# Side-chain swaps in a minibinder against a toluene-4-monooxygenase system B family protein

The target is a bacterial toluene-4-monooxygenase system B family protein, or possibly one domain of it.

Target sequence: MIDLAGAILVPSRRVRRRRGALAPSPSSFIEEPTMALFPVISNFQEDFVLLLLPVDTENTMDEVAAAAAHHSVGTRVAPRPDKVVRVRRQGASDFFPRDQRLAETGVRPMETLEFIFCDA

Starting minibinder: GLSKEEAEEIKKEIKDYIEKSLKNGKSPEEIVKGLKEFMKENLGFDFKFDDDLLKALKKNGFDPDEVKRKFEDKYDSELEKFIIKVQQ

In silico complex, binder last:
């Protein structure tokens, strides 16, 4: 297990919502952002690329972790259903509380976050 | 998506590329440059940005050129750190 870093372009989830043709009415899922889009860099455990990850400042850290996992797990990272993904700053030892909102963390745009499988 | 076996093979190919490059006397900086090309040409990973994402970020006040530059800088820095770890 070599922890590799790389770069892959990541589409915005809100922008991508139009892709599945099966969205609710064609004009509709297209939901206008009512919240602040915020770019972070995902360094996901066991992934071999870094991702430019758009999140929302009102997300909890669990929701940020879910967004990161959506782009890494099941593609380049094997699922671990008995683990929870937690978030910390690159190089930090402590994880953000899971229910803390991104806006409350002091995380800056384009900051690198580590996403780690942890025991529940 | 990639199967688990395909993902592990890719990781091995990346590690093998780095190790070979180190044995050939290349610096970590030279290896980062070559590795990005190796991944594109041999593994099919294209380092391009999604225009729709950049447009959305611009709408939210983030300059696309600065976002790309910052991401590329961080990517290069992390690859260099990883190469140094392989070197020990």
């Amino acid at each position: 297990m070599i922890d590799l870093a790389g770069a892959i372009l990541v589409p915005s989830r809100r922008v991508r919502r139009r892709r599945g043709a099966l969205a609710p009415s064609p004009s509709s899922f297209i939901e206008e952002p009512t919240m602040a889009l915020f770019p972070v860099i995902s360094n996901f455990q066991e992934d071999f690329v870094l991702l430019l990850l758009p999140v929302d400042t009102e997300n909890t850290m669990d929701e940020v972790a879910a967004a990161a996992a959506h782009h890494s797990v099941g593609t380049r990272v094997a699922p671990r259903p008995d683990k929870v993904v937690r978030v910390r700053r690159q190089g930090a030892s402590d994880f953000f509380p899971r229910d803390q909102r991104l806006a409350e963390t002091g995380v800056r745009p384009m900051e690198t976050l580590e996403f780690i499988f942890c025991d529940a | 998506g990639l199967s688990k076996e395909e993902a592990e093979e890719i990781k091995k190919e990346i590690k093998d590329y780095i190790e070979k490059s180190l044995k050939n006397g290349k610096s970590p900086e030279e290896i980062v440059k070559g590795l990005k090309e190796f991944m594109k040409e041999n593994l099919g990973f294209d380092f391009k940005f999604d225009d729709d994402l950049l447009k959305a970020l611009k709408k939210n006040g983030f300059d696309p050129d600065e976002v790309k530059r910052k991401f590329e800088d961080k990517y290069d820095s992390e690859l260099e750190k990883f190469i140094i770890k392989v070197q020990q």

Every complex described here is a computer model, and every binding outcome is a prediction drawn from those models rather than a measurement.

## Helix 1 and the loop before helix 3

The first design makes two swaps, I14M/D52Y. In helix 1 of the binder, Ile14 rests against the target's Leu4 and Phe48, while Asp52 in helix 3 has no regular partner. The design is predicted to bind worse than its parent, the starting sequence. Met14 keeps Phe48 but loses Leu4, and Tyr52 finds nothing to hold. Flexible methionine may fill the site less well than branched isoleucine, though either swap could be responsible.

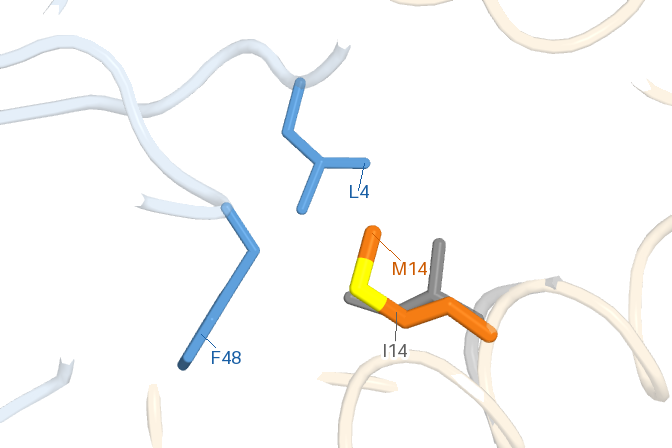
I14M beside target Leu4 and Phe48, with the old side chain in gray, the new one in orange and target residues in blue. Here and below, any dashes link polar atoms that lie close in one sampled model; some don't hold up in repeat predictions, and the text doesn't count them.

D50A trims a binder loop residue that lies against the target's Leu9 and Pro11. This design scores far below the parent, and the model cannot place it reliably on the target. An aspartate just ahead of a helix often caps it, so the loss may concern the binder's own shape.

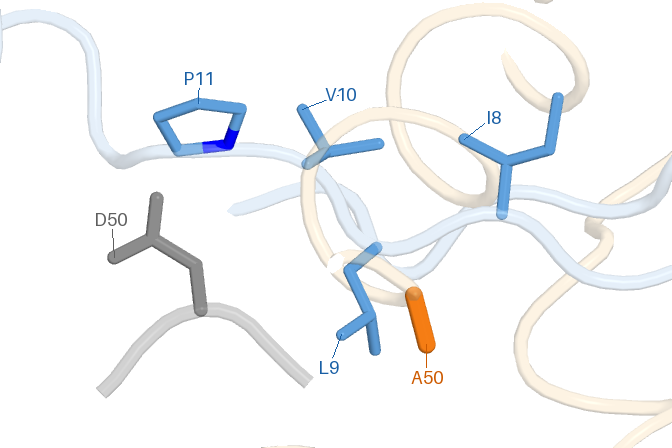
D50A overlaid on the parent's pose, near target Leu9 and Pro11.

## Helices 3 and 4 and their neighboring loops

Phe71 in binder helix 4 sits among the target's Ala7, Ile41, Leu50, Leu51 and Leu52. Swapping it for asparagine, F71N, gives a much poorer predicted binder with no dependable docking position. A small polar amide probably cannot replace an aromatic ring in such nonpolar surroundings.

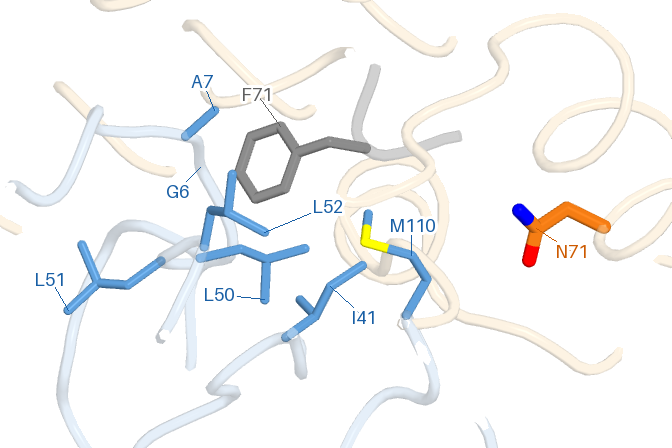
F71N overlaid on the parent's pose, among target Ile41, Leu50, Leu51 and Leu52.

L57M alters a helix 3 residue that leans on the target's Leu37 and Pro39. The calculation strongly disfavors it. Met57 keeps both partners and also reaches target Leu52, but binder Asn60 loses its hydrogen bond to the Leu37 backbone. The longer chain may disturb the local fit, although the contacts hardly explain so large a drop.

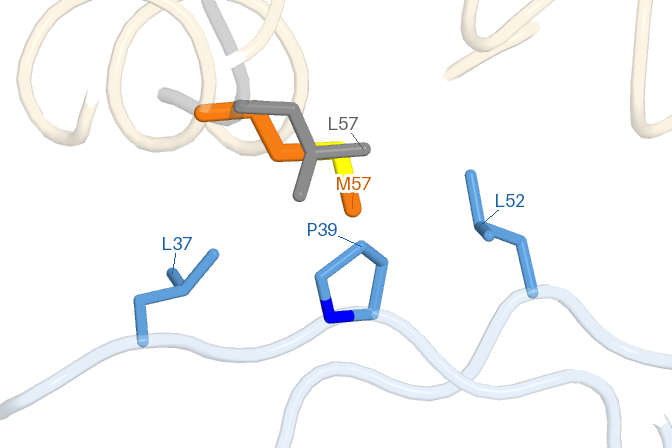
L57M with target Leu37, Pro39 and Leu52.

K74E reverses the charge of a helix 4 residue that touches the target's Ile41. The design is predicted to bind better and becomes the parent. Glu74 stays against Ile41 and adds a hydrogen bond to target Thr112. As the binder resettles, its Lys4 meets target Ala78 and its Tyr75 leaves target Ala5. The gain plausibly comes from a side chain that offers both a nonpolar stem and a hydrogen-bond acceptor.

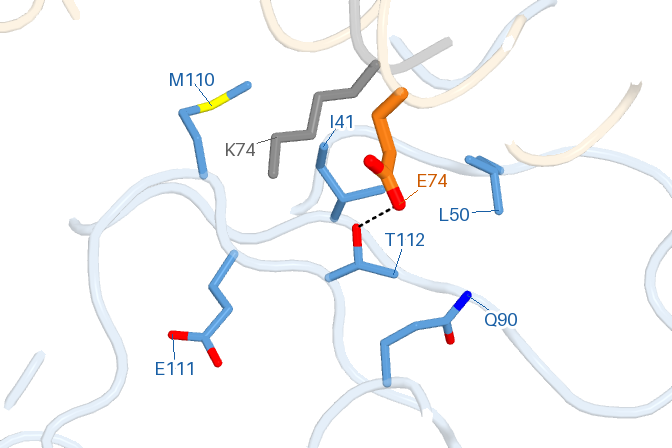
K74E with target Ile41, Thr112 and their neighbors.

In the loop before helix 3, F49L replaces a ring that contacts the target's Leu52. The result scores below the parent. Leu49 still reaches Leu52, but binder Val67 no longer does. Farther away, the backbone hydrogen bond from binder Leu2 to target Thr75 disappears, as does the new Lys4 contact. The larger ring may help brace the surrounding interface.

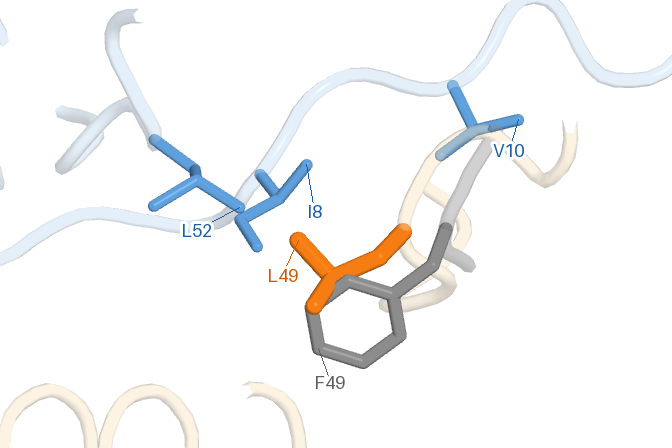
F49L near target Ile8, Val10 and Leu52, with the parent overlaid on the new pose.

N60V changes a helix 3 residue that, in this parent, touches target Leu37 without hydrogen bonding to it. Predicted binding is about the same, and the parent is kept. Val60 also touches Leu37. With some repositioning, binder Leu79 gains target Ala5 while binder Ala7 loses target Arg76. The amide therefore seems dispensable here.

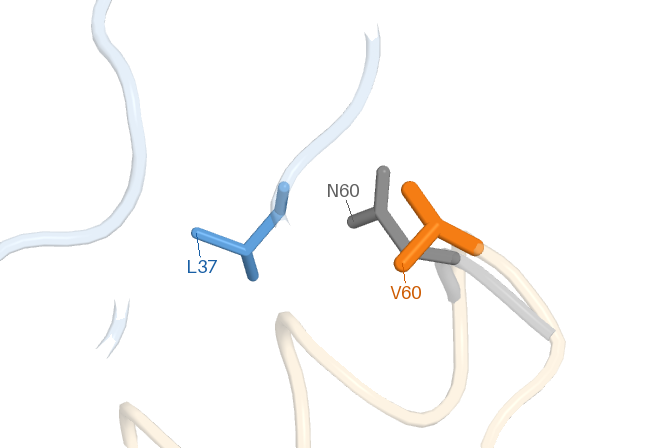
N60V beside target Leu37, with the parent overlaid on the new pose.

L57Y puts an aromatic ring in place of the leucine that meets target Leu37 and Pro39. It is a poorer predicted binder. Tyr57 extends to target Leu52 and Pro54 as well, and the binder moves, bringing its Phe62 against target Phe38. The extra bulk may be displacing an arrangement that already fits.

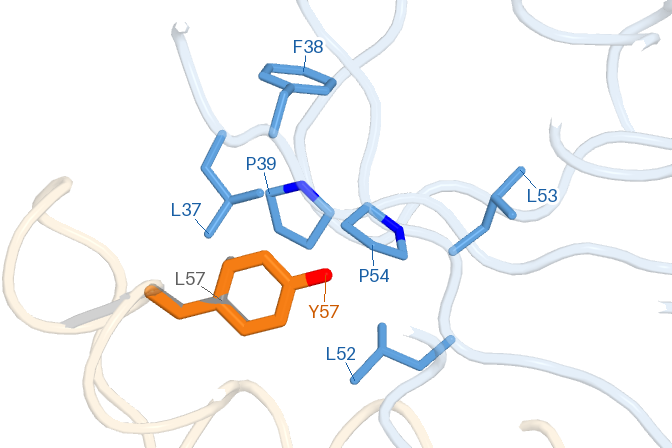
L57Y near target Leu37, Pro39, Leu52 and Pro54, with the parent overlaid on the new pose.

L57W offers a still larger ring to the same Leu37 and Pro39 patch. It too scores below the parent. Trp57 reaches the same residues as tyrosine and hydrogen bonds to the Leu37 backbone. However, the binder changes position, its Leu53 loses target Leu52, and its Ala7 loses target Arg76. Contacts gained by one side chain can apparently be paid for elsewhere.

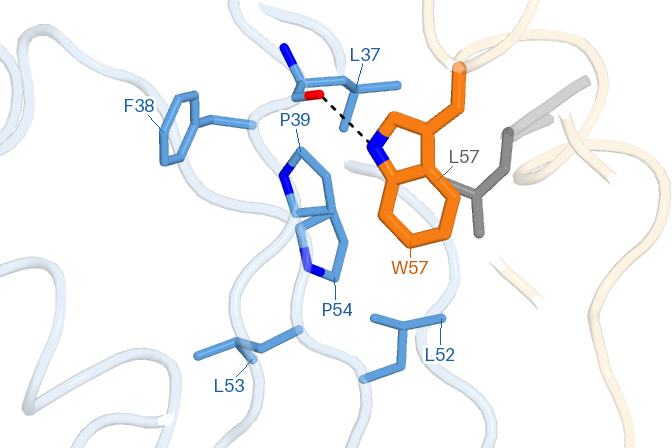
L57W with target Leu37, Pro39, Leu52 and Pro54.

Back in helix 4, Y75Q replaces a tyrosine lying against the target's Leu50. The calculation favors this swap, which joins K74E in the parent. Gln75 keeps the contact and adds a hydrogen bond to the Leu50 backbone, and binder Glu74 now touches Leu50 too. Binder Leu2 moves its backbone hydrogen bond from target Thr75 to Gly74, while binder Ala7 and Lys11 lose target Arg76 and Phe48, respectively. Glutamine's flexible amide likely suits this backbone better than a rigid ring does.

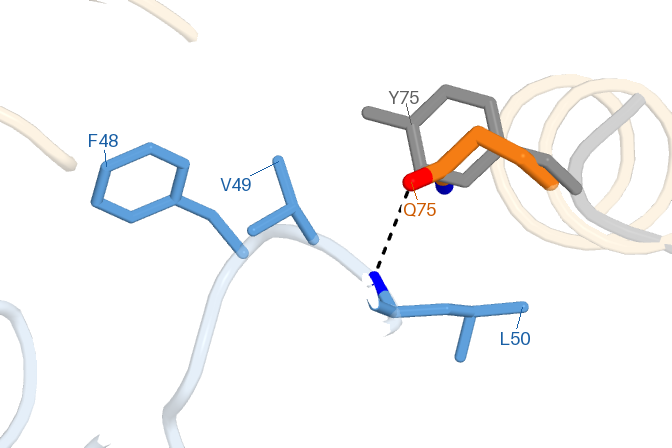
Y75Q with target Phe48, Val49 and Leu50.

## Across the binding face

The next design combines L53W/Q75S. Binder Leu53 in helix 3 contacts target Leu52 and Pro54, and Gln75 holds Leu50 as just described. The pair is predicted to bind much worse. The binder sits differently, and neither new residue keeps a lasting hold on the target. Binder Lys11 regains Phe48, but Glu74 loses Leu50 and the Leu2 backbone bond breaks. Tryptophan may be too large or serine too short, and their effects cannot be separated.

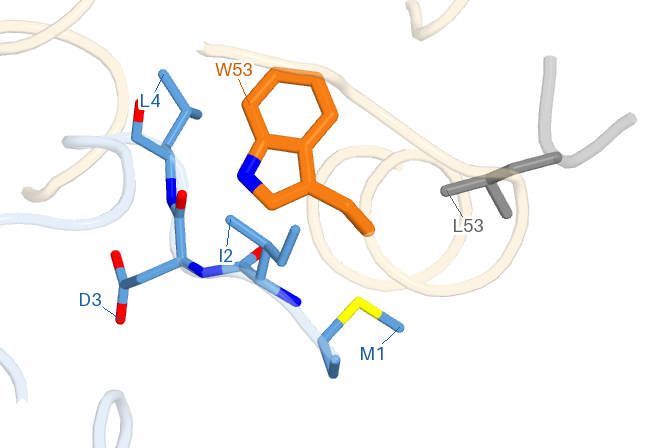
L53W near target residues Met1 to Leu4, with the parent overlaid on the new pose.

L57H/E74D changes both the leucine against target Leu37 and Pro39 and the glutamate that touches target Ile41 and Leu50 while bonding to Thr112. This design scores far below the parent, and its placement is too uncertain to read contacts from. Histidine brings polarity to a nonpolar patch, and aspartate may fall short of Thr112. Either could account for the result.

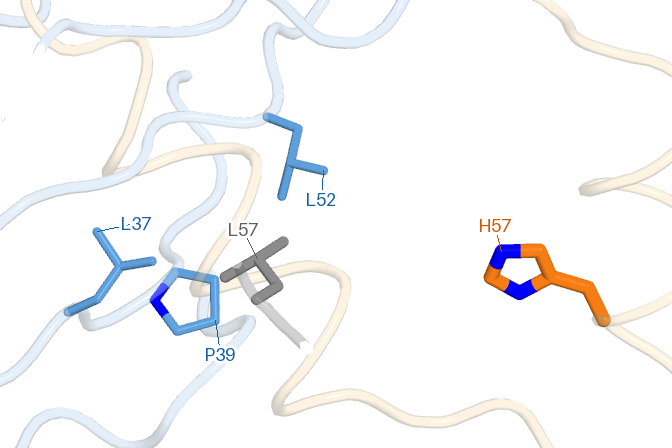
L57H overlaid on the parent's pose, near target Leu37, Pro39 and Leu52.

K11N shortens a helix 1 lysine that lies along the target's Glu46, forming a salt bridge with it and a hydrogen bond to its backbone. The swap is disfavored by the calculation. Asn11 only grazes target Ile2, probably because it lacks both the reach and the positive charge to engage Glu46.

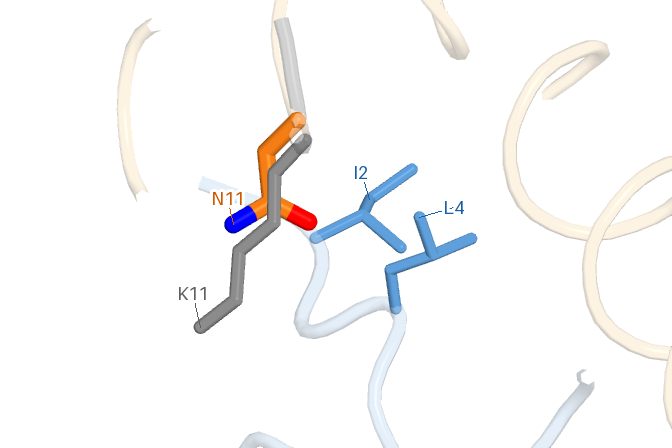
K11N near target Ile2 and Leu4, with the parent overlaid on the new pose.

Phe62, in the binder loop between helices 3 and 4, rests on the target's Pro39 and Pro109. F62M makes a far poorer predicted binder. Met62 keeps Pro109 but trades Pro39 for target Met110. In the altered arrangement, binder Leu57 loses target Leu37 and binder Val67 loses target Leu52. Binder Ala56 now meets Leu37, and Asn60 exchanges its packing there for a hydrogen bond to the backbone. Aromatic rings stack well against proline, which may be what steadies this corner.

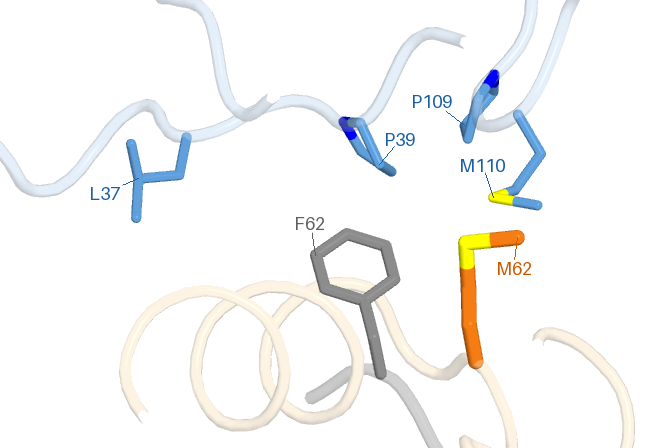
F62M with target Leu37, Pro39, Pro109 and Met110.

D50V returns to the binder's loop aspartate, which in the present parent has no consistent target partner. The design is predicted to bind worse. Val50 has no partner either, and the binder moves, so direct contacts do not explain the result. As with alanine, a lost helix cap is possible.

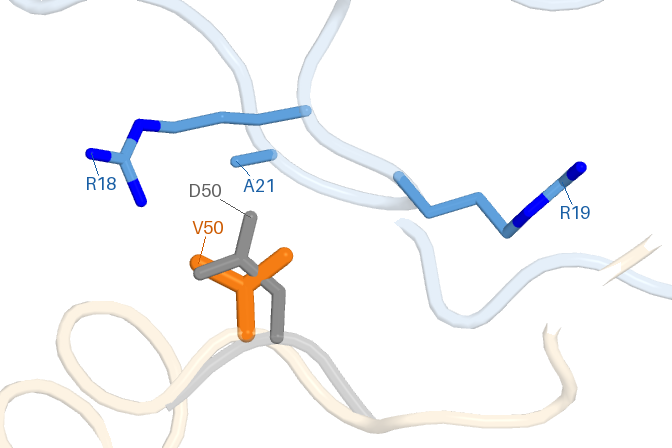
D50V with target Arg18, Arg19 and Ala21, the parent overlaid on the new pose.

A7F/E78H changes helices 1 and 4 together. Binder Ala7 only brushes target Arg76, while binder Glu78 touches target Leu50 and hydrogen bonds to target Gln90. The design scores above the parent, and both swaps are kept. Phe7 spreads across the target loop from Gly74 to Pro79, and His78 gives up Gln90 to lie against target Val49 and Leu50. The binder adjusts so that its Phe71 reaches target Ala5, its Leu2 leaves target Thr75, and its Asp46 approaches the like-charged target Asp3. Broader packing is a plausible source of the gain, but neither swap is tested alone.

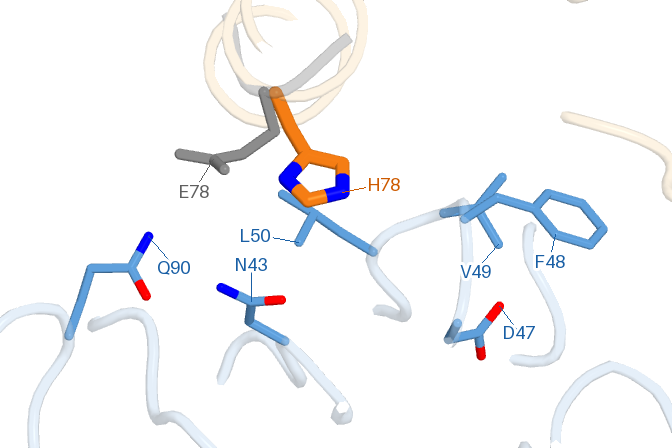
E78H with target Val49, Leu50, Gln90 and their neighbors.

## What the target asks of a binder

The best design overall carries A7F/K74E/Y75Q/E78H. It is predicted to bind far better than the starting minibinder, and its interface is modeled with confidence.

Final sequence: GLSKEEFEEIKKEIKDYIEKSLKNGKSPEEIVKGLKEFMKENLGFDFKFDDDLLKALKKNGFDPDEVKRKFEDEQDSHLEKFIIKVQQ

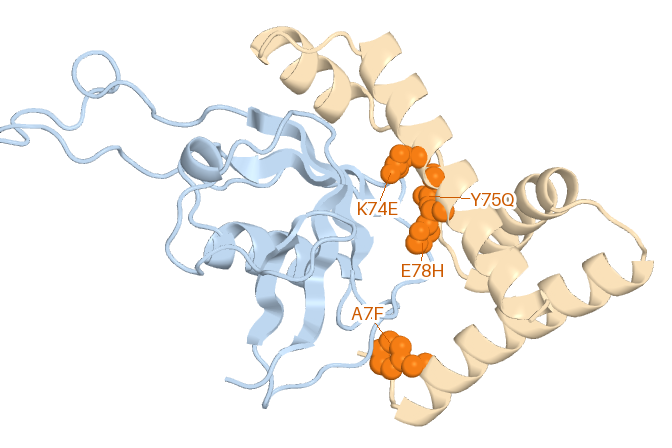
The whole final complex, with the target in pale blue, the binder in pale orange and side chains that differ from the start as orange spheres.

The predictions favor a nonpolar center with aromatic anchors. Binder Phe71 sits among target Ile41 and Leu50 to Leu52, Phe62 lies against the target's two prolines, and Phe49 meets target Leu52. Leucine is preferred at binder position 57, beside target Leu37 and Pro39. Leu53 and Ile14 also look worth keeping, though each is changed only as part of a pair.

Around that center, the calculations favor polar side chains long enough to reach a partner: Glu74 for target Thr112 and Gln75 for the target's Leu50 backbone. Lysine is preferred to asparagine at binder position 11, although its Glu46 contact is absent from the final model. Phe7 and His78 are favored together, covering the target's Gly74 to Pro79 loop and its Val49 and Leu50. Binder position 60 accepts either asparagine or valine.

The models argue against replacing the aromatic anchors with smaller or more flexible side chains, lengthening or enlarging Leu57, or making Asp50 nonpolar. Touching more of the target is not enough when the rest of the binder loses its fit.